A lone phenylalanine, just ahead of a glycine-rich tail, marks this site on the bacterial thiamine biosynthesis protein ThiS.

Target sequence: MRTTVSIVVNGEDRAAKPGDTVTDLLHELGLDARRVAIERNLEILPRPKWIETAVEAGDRYEIVQFVGGG

Starting minibinder, 91 residues: PSEEEYERVLEEVEKLMKGQSTPLRLMFAFAEDNGVFRENPEALEELLELLKAGDKEEIGEFLAKAIAEHAGDEETYDEAMEYFRRKEAAQ

Backbone model:
């Protein structure tokens, strides 16, 4: 039984909760979903898919946050 | 440009983007999600011409500029370019 889901985010190992969606992961990372773009497993993950995509063990994410001043 | 003309250009851009590196594809996806090209269709046509030329640095700089101009924020340009340079260096 897995108590966490082991993933890589921006080149760093992280643990996610079992059952997390990508949307949940963004919240846990403290990221503003409106200001990010996501690559999952070398493929672009379109924004409409975030709420329905489960975070799976071994997933590799590149999450780019474009924040301006203010 | 008409809706039909925009969609035709967008379709060609999307096809050429599939052959581009991850950072370029991700920057384009961000721009598309935020309506950058919908609100500036001439920039999409310019992107198409850059994609045909194949200079990834020019493409990356163009995408970063388009994103930042849409946001009205010069720090956004620096962050997009920092991401692009970091991913290119990590190849």
């Amino acid at each position: 039984m897995r108590t966490t889901v082991s993933i890589v985010v921006n080149g760093e190992d992280r643990a996610a909760k079992p059952g997390d969606t990508v949307t949940d992961l963004l919240h846990e990372l403290g990221l503003d979903a409106r200001r990010v773009a996501i690559e999952r497993n070398l493929e672009i993950l379109p924004r409409p898919k975030w709420i329905e995509t489960a975070v799976e063990a071994g997933d590799r994410y590149e999450i780019v946050q474009f924040v301006g001043g203010g | 440009p008409s809706e039909e003309e925009y969609e035709r250009v967008l379709e060609e851009v999307e096809k050429l983007m599939k052959g581009q590196s991850t950072p370029l594809r991700l920057m384009f996806a961000f721009a598309e999600d935020n309506g950058v090209f919908r609100e500036n269709p001439e920039a999409l046509e310019e992107l198409l011409e850059l994609l045909k030329a194949g200079d990834k640095e020019e493409i990356g700089e163009f995408l970063a500029k388009a994103i930042a101009e849409h946001a009205g924020d010069e720090e956004t340009y620096d962050e997009a370019m920092e991401y692009f340079r970091r991913k290119e260096a990590a190849q």

That residue is the target's Phe66. The binder's second helix lies across the neighbouring strands, while its fifth follows the tail. All structures and binding effects here are computed, and only experiments could confirm them. Each design mutates the incumbent, the best design so far.

## Design 1: Glu79Asp

Binder Glu79 rests against target Val67 and hydrogen-bonds to its backbone. Against the incumbent, Glu79Asp is predicted to be equivalent and is not kept. The shorter side chain loses the bond and only grazes target Phe66 and Val67, so that bond seems to matter little here.

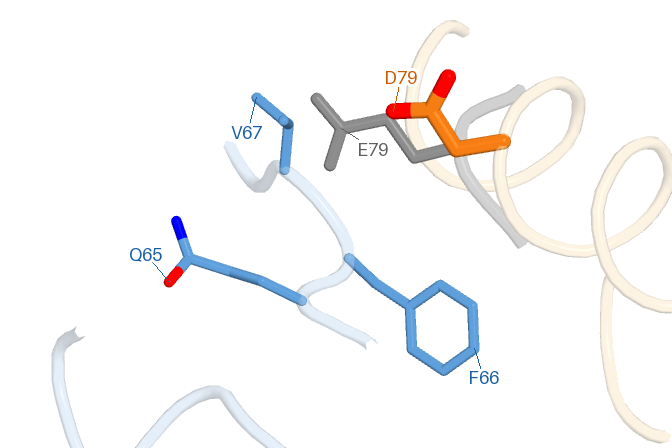
Glu79Asp beside target Gln65, Phe66 and Val67, with the old side chain gray, the new one orange and target residues blue. Each close-up shows one of several predicted models, with close polar atoms joined by dashes; the text goes by what most predictions agree on, which may be fewer bonds.

## Design 2: Glu58Ala and Asp73Asn

Binder Glu58 has no lasting target contact; Asp73 touches target Gly68 and bonds to the Gly69 backbone. With Glu58Ala and Asp73Asn, modelled binding stays where it was, and the incumbent stands. Asn73 keeps the Gly68 contact without the hydrogen bond, which looks dispensable here.

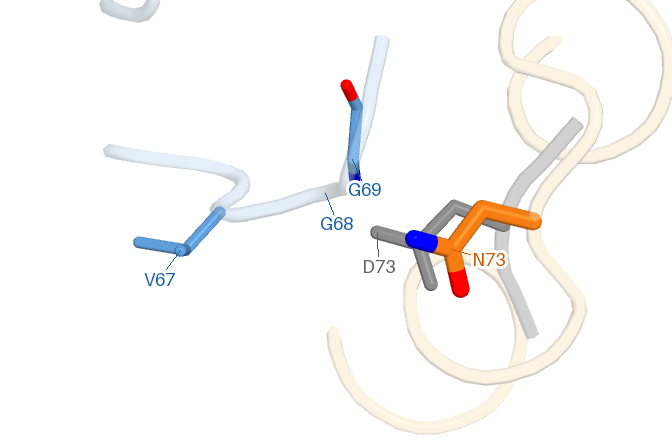
Asp73Asn beside target Val67, Gly68 and Gly69.

## Design 3: Leu26Tyr and Tyr83Asn

Binder Leu26 nestles among target Ala37, Ile44 and Val64, and binder Tyr83 also covers Val64. The double mutant's computed affinity declines, and it is dropped. No reliable pose emerges. Tyrosine may crowd the hydrophobic patch, or asparagine may cover too little of it; the effects cannot be separated.

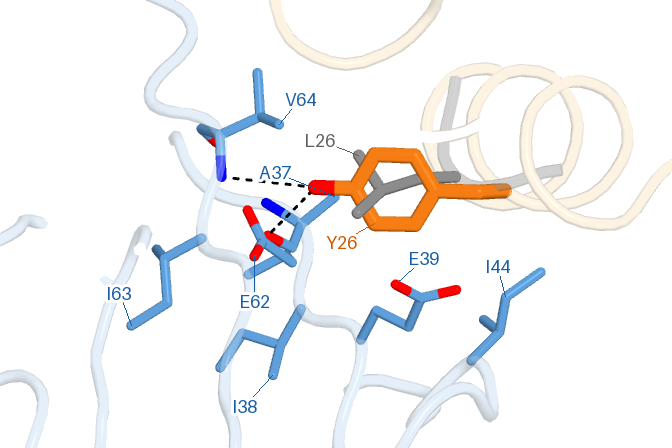
Leu26Tyr among target residues including Ala37, Ile44 and Val64.

## Design 4: Glu75Ser

Binder Glu75 only brushes target Val67 and Gly69. In the presence of Glu75Ser, predicted binding appears unaffected, so glutamate stays. Serine just reaches Val67, apparently exchanging one marginal contact for another.

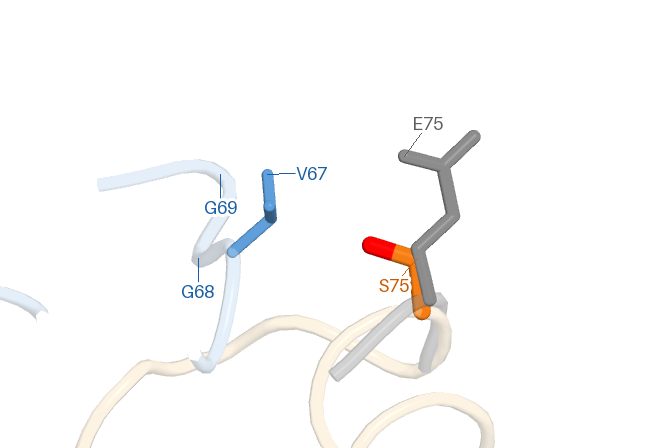
Glu75Ser near target Val67, Gly68 and Gly69.

## Design 5: Thr76Val

Binder Thr76 lightly touches target Phe66, Val67 and Gly68. Thr76Val is predicted to be better and becomes the incumbent. Valine replaces a hydroxyl with a methyl and settles against Phe66, plausibly a better match for the ring. Binder Glu75 also gains contact with target Gly68, and binder Glu79 bonds to that glycine's backbone.

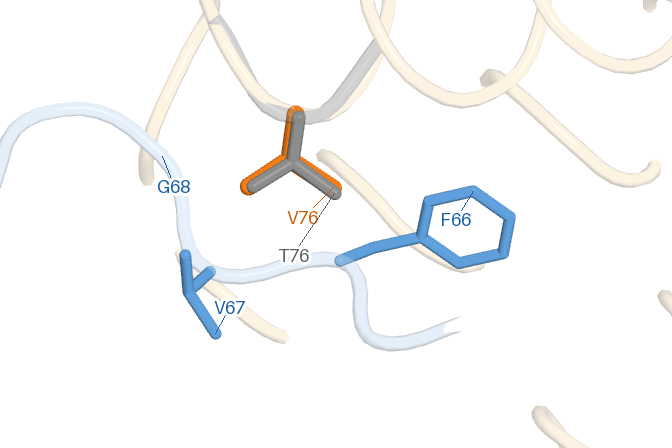
Thr76Val beside target Phe66, Val67 and Gly68, with the old binder overlaid on the new pose.

## Design 6: Glu75Arg and Glu79Asp

Binder Glu75 now touches target Gly68 and bonds to the Gly69 backbone, while binder Glu79 bonds to the target backbone at Val67 and Gly68. With both mutated, expected binding holds level, and neither change is kept. Arg75 lies against Gly69; Asp79 retains its backbone bonds and meets target Phe66. The tail seems to tolerate either charge at binder position 75.

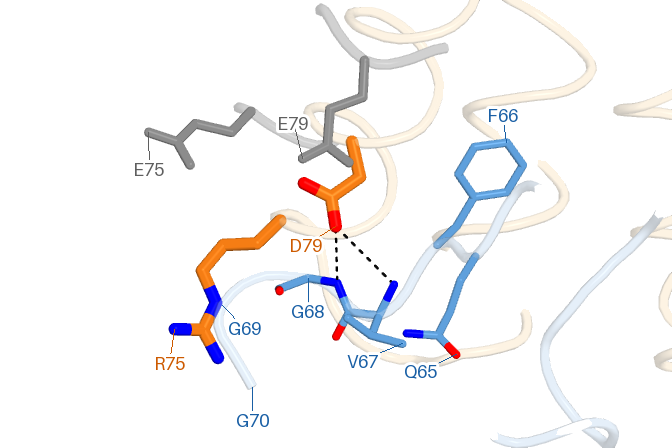
Glu75Arg and Glu79Asp along the target tail from Gln65 to Gly70.

## Design 7: Phe30Asn

Binder Phe30 lies against target Arg35 and Phe66. In silico, the Phe30Asn variant's affinity declines, so phenylalanine stays. The complex cannot be placed with confidence. Presumably the aromatic contact is lost without compensation in this background.

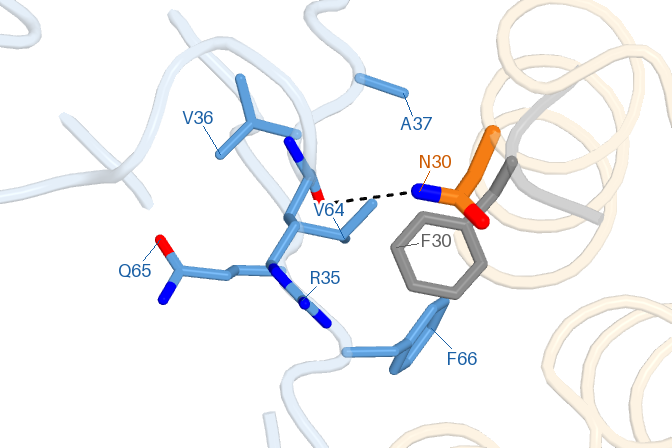
Phe30Asn among target residues including Arg35, Val36, Ala37 and Phe66.

## Design 8: His70Glu and Tyr83Lys

Binder His70 makes no consistent contact, and Tyr83 leans on target Val64 and Phe66. With His70Glu and Tyr83Lys, modelled binding appears enhanced, and both carry forward. Glu70 forms a salt bridge with target Arg35, whereas Lys83 only skims target Val64 and Gln65, and binder Val76 leaves Phe66. The charge pair may outweigh the lost packing, though neither mutation is tested alone.

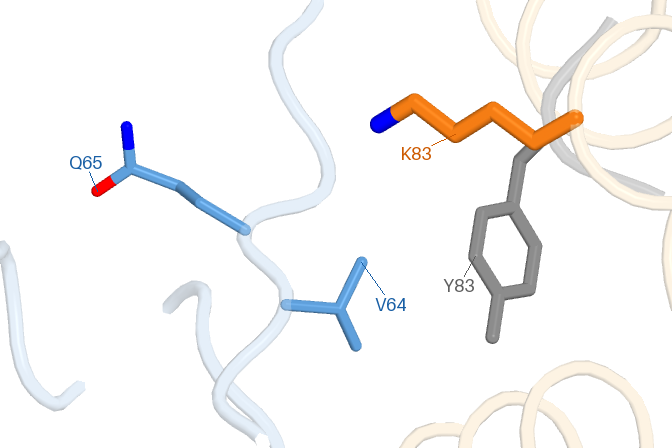
Tyr83Lys beside target Val64 and Gln65, with the old binder overlaid on the new pose.

## Design 9: Glu79Asp

In this incumbent, binder Glu79 scarcely reaches target Val67. Glu79Asp is predicted to be better and is adopted. Aspartate sits against Val67 and bonds to its backbone; binder Lys83 gains contact with target Val64, and binder Lys87 bonds to target Asn10. The same mutation is neutral in design 1, so the intervening changes probably position the tail to suit a shorter side chain.

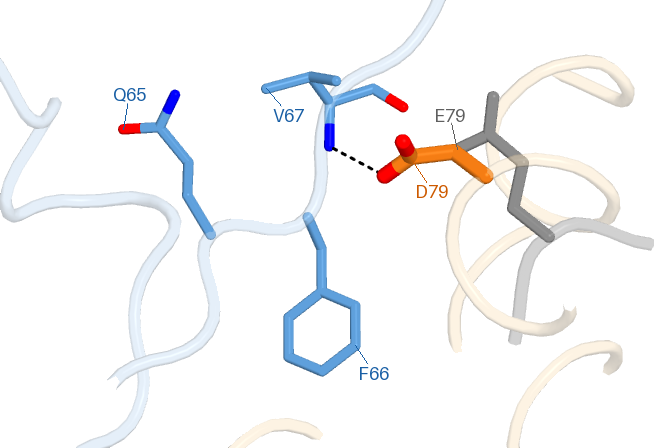
Glu79Asp next to target Gln65, Phe66 and Val67.

## Design 10: Glu75Leu

Binder Glu75 touches target Gly69 and bonds to its backbone. With Glu75Leu, computed binding gets far worse, and the mutation is discarded. Leucine finds no stable partner, and binder Lys87 loses target Asn10 and Val64. Since serine and arginine are tolerated in earlier backgrounds, polarity may matter more than charge beside the tail's exposed backbone.

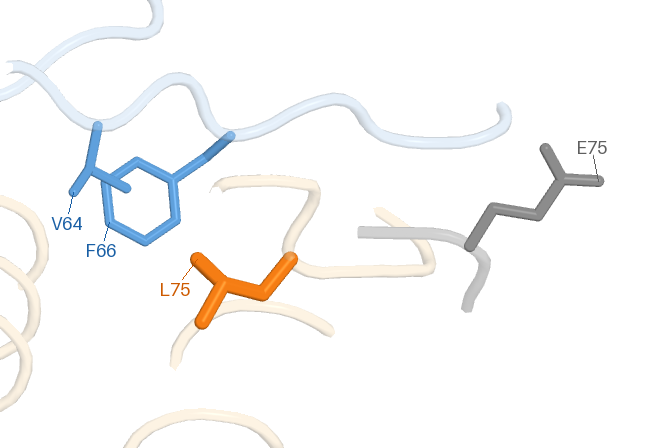
Glu75Leu with target Val64 and Phe66, the old binder overlaid on the new pose.

## Design 11: Phe30Asn, Glu32Asn and Lys87Met

Binder Phe30 contacts target Arg35 and Phe66, and binder Glu32 has no regular partner. Binder Lys87 bonds to target Asn10, pairs with Glu62 and touches Val64. The triple mutant's predicted affinity improves, making it the incumbent.

Asn30 hydrogen-bonds to the target backbone at Arg34 and Val36 while still touching Phe66. Met87 keeps only Val64, and Asn32 stays out of contact. Binder Asn34 gains bonds to target Arg47 and the Arg34 backbone, and binder Asp33 trades its Arg47 salt bridge for a backbone bond. Binder Thr22 and Ala29 lose contact with target Glu62 and Ile44, respectively. The new polar network may explain the gain, but Phe30Asn alone fares worse in design 7, so its value seems to depend on the surrounding sequence.

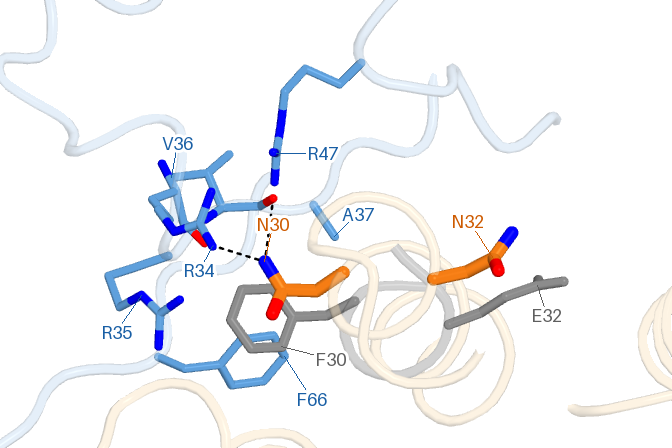
Phe30Asn and Glu32Asn with target residues including Arg34, Val36, Arg47 and Phe66.

## Design 12: Gln20Leu

Binder Gln20 sits in a loop without persistent target contact. In the presence of Gln20Leu, modelled binding appears unchanged, and the incumbent remains. Leucine does not engage the target either, which likely explains the result.

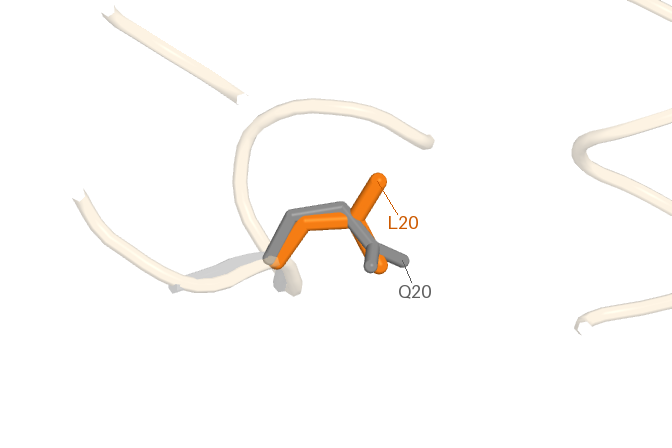
Gln20Leu, with no target residue close enough to draw.

## Design 13: Glu42Gly

Binder Glu42 lies in the third helix, off the interface. Glu42Gly is predicted to match the incumbent and is not retained. Glycine adds no contact, and its usual cost to a helix is not apparent in this outcome.

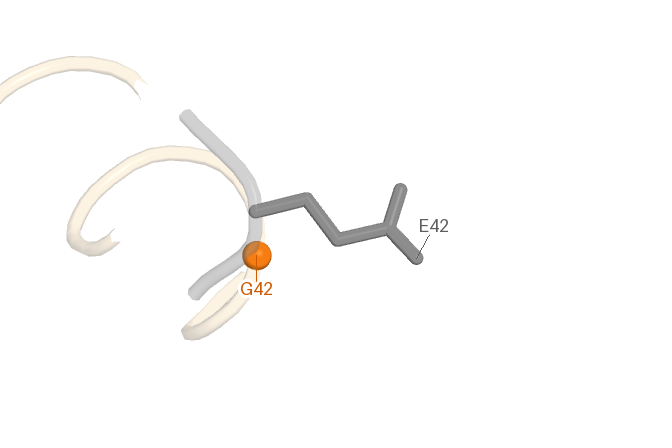
Glu42Gly, with no target residue near enough to show.

## Design 14: Arg25Glu and Asn34Arg

Binder Arg25 pairs with target Glu39 and lies on Ile44; binder Asn34 bonds to target Arg47 and the Arg34 backbone. With both mutations, expected binding gets far worse, and the pair is rejected. There is no trustworthy pose to inspect, but either could introduce repulsion: Glu25 near a target glutamate, or the new arginine near target arginines.

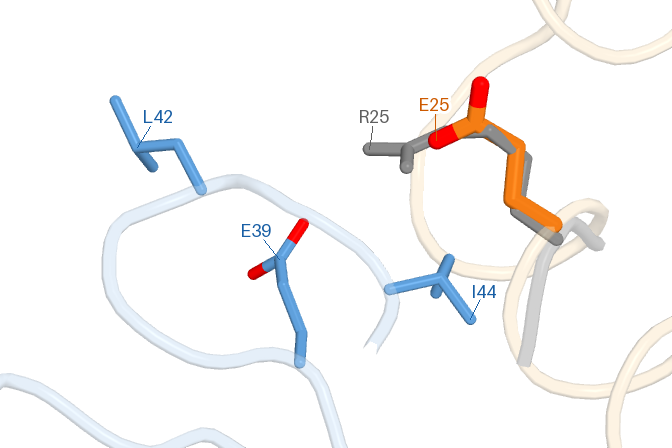
Arg25Glu beside target Glu39, Leu42 and Ile44, with the variant overlaid on the earlier pose.

## Design 15: Asp33Asn and Glu70Gln

Binder Asp33 touches target Arg47 and bonds to its backbone, while binder Glu70 forms salt bridges with target Arg34 and Arg35. In silico, affinity declines sharply, so both acids stay. Asn33 keeps the contact but not the bond, Gln70 disengages, and binder Asn30 loses its bond to target Arg34. This arginine-rich surface seems to favor negative charge, though each acid's share is unknown.

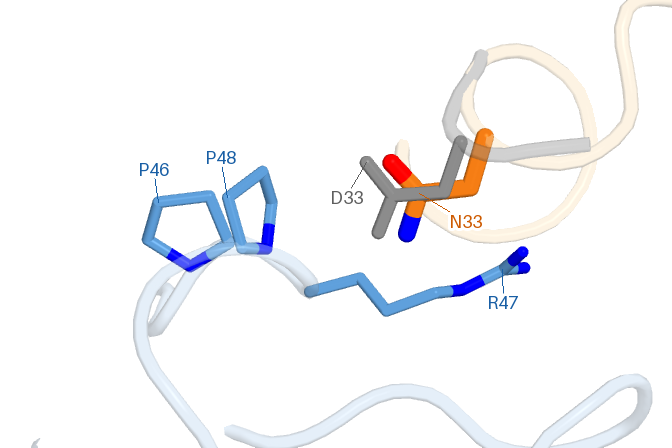
Asp33Asn beside target Pro46, Arg47 and Pro48.

## Design 16: Asn30Leu and Lys83Tyr

Binder Asn30 bonds to the target backbone at Arg34 and Val36 and touches Phe66; binder Lys83 bonds to the backbone of target Gln65. With these mutations, predicted binding appears greatly diminished, and neither is kept. Leu30 meets target Arg35, Val36 and Phe66, and Tyr83 covers target Val64 and Phe66, but their backbone bonds vanish.

Although binder Asp33 and Asp79 gain contacts, binder Glu70 loses target Arg34, and binder Asp73 and Glu75 lose packing against the tail. Added hydrophobic contact apparently cannot replace the polar network in this background.

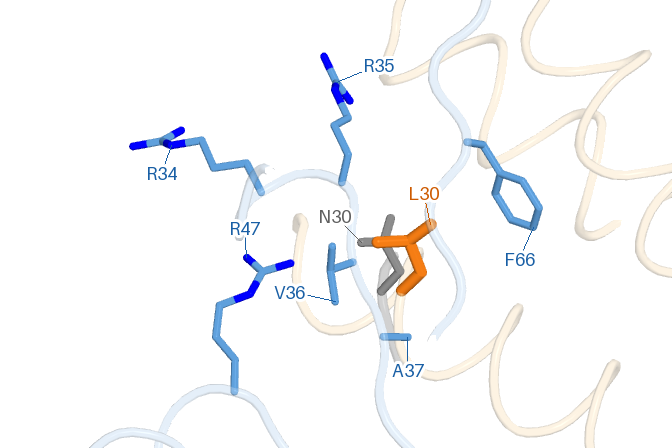
Asn30Leu among target residues including Arg34, Arg35, Val36 and Phe66.

## Design 17: Arg25Trp

Binder Arg25 forms a salt bridge with target Glu39 and rests on Ile44. Against the incumbent, Arg25Trp is predicted to be far worse and is dropped. Tryptophan keeps the Ile44 contact but cannot pair with the acid, and binder Asp73 slips off target Gly68. The missing salt bridge is the likeliest cause, though bulk may contribute.

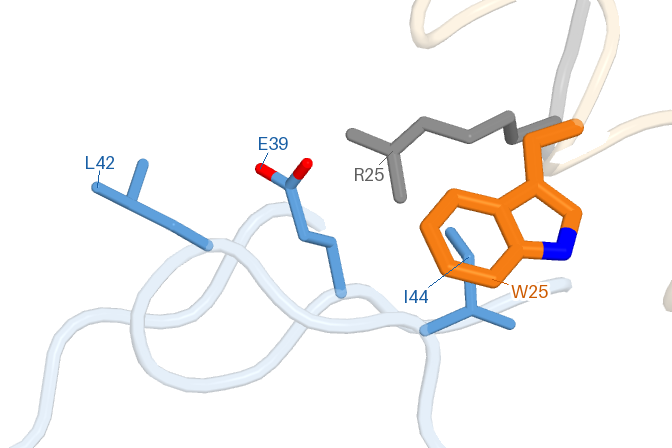
Arg25Trp beside target Glu39, Leu42 and Ile44.

## What the predictions favor

Design 11 is the overall best, with a confidently modelled interface and far better predicted binding than the start. It carries Phe30Asn, Glu32Asn, His70Glu, Thr76Val, Glu79Asp, Tyr83Lys and Lys87Met.

Final sequence: PSEEEYERVLEEVEKLMKGQSTPLRLMFANANDNGVFRENPEALEELLELLKAGDKEEIGEFLAKAIAEEAGDEEVYDDAMEKFRRMEAAQ

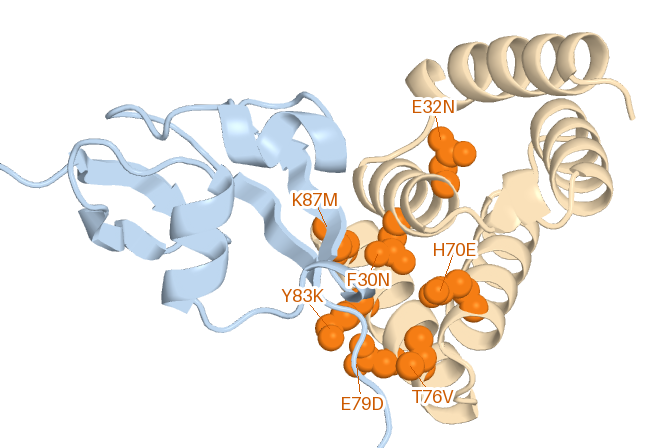
The final complex, with the target pale blue, the binder pale orange and side chains that differ from the start as orange spheres.

The predictions favor a hydrophobic centre with a polar rim. In the centre, binder Leu26 covers target Ala37, Ile44 and Val64, binder Met87 adds to the Val64 contact, and binder Met27, Ile67 and Ala80 surround target Phe66. Valine at binder position 76 helps when introduced, although its ring contact does not persist.

At the rim, they favor complementary charge: binder Arg25 against target Glu39, binder Glu70 against target Arg34 and Arg35, and binder Asp33 beside target Arg47. Exposed target backbone suits hydrogen-bonding side chains, supplied by binder Asn30 and Asn34 near the arginines and by Glu75, Asp79 and Lys83 along the tail. Asn30 and Asp79 accompany gains only in some backgrounds, so they are best carried together with the other retained mutations.

Changes at binder positions 20, 42 and 58 show no computed benefit. The models argue against leucine at 75 or tryptophan at 25 and, on the evidence of paired mutations only, against tyrosine at 26, placing like charges face to face, neutralizing the acids at 33 and 70, or trading the established backbone bonds at 30 and 83 for hydrophobic bulk.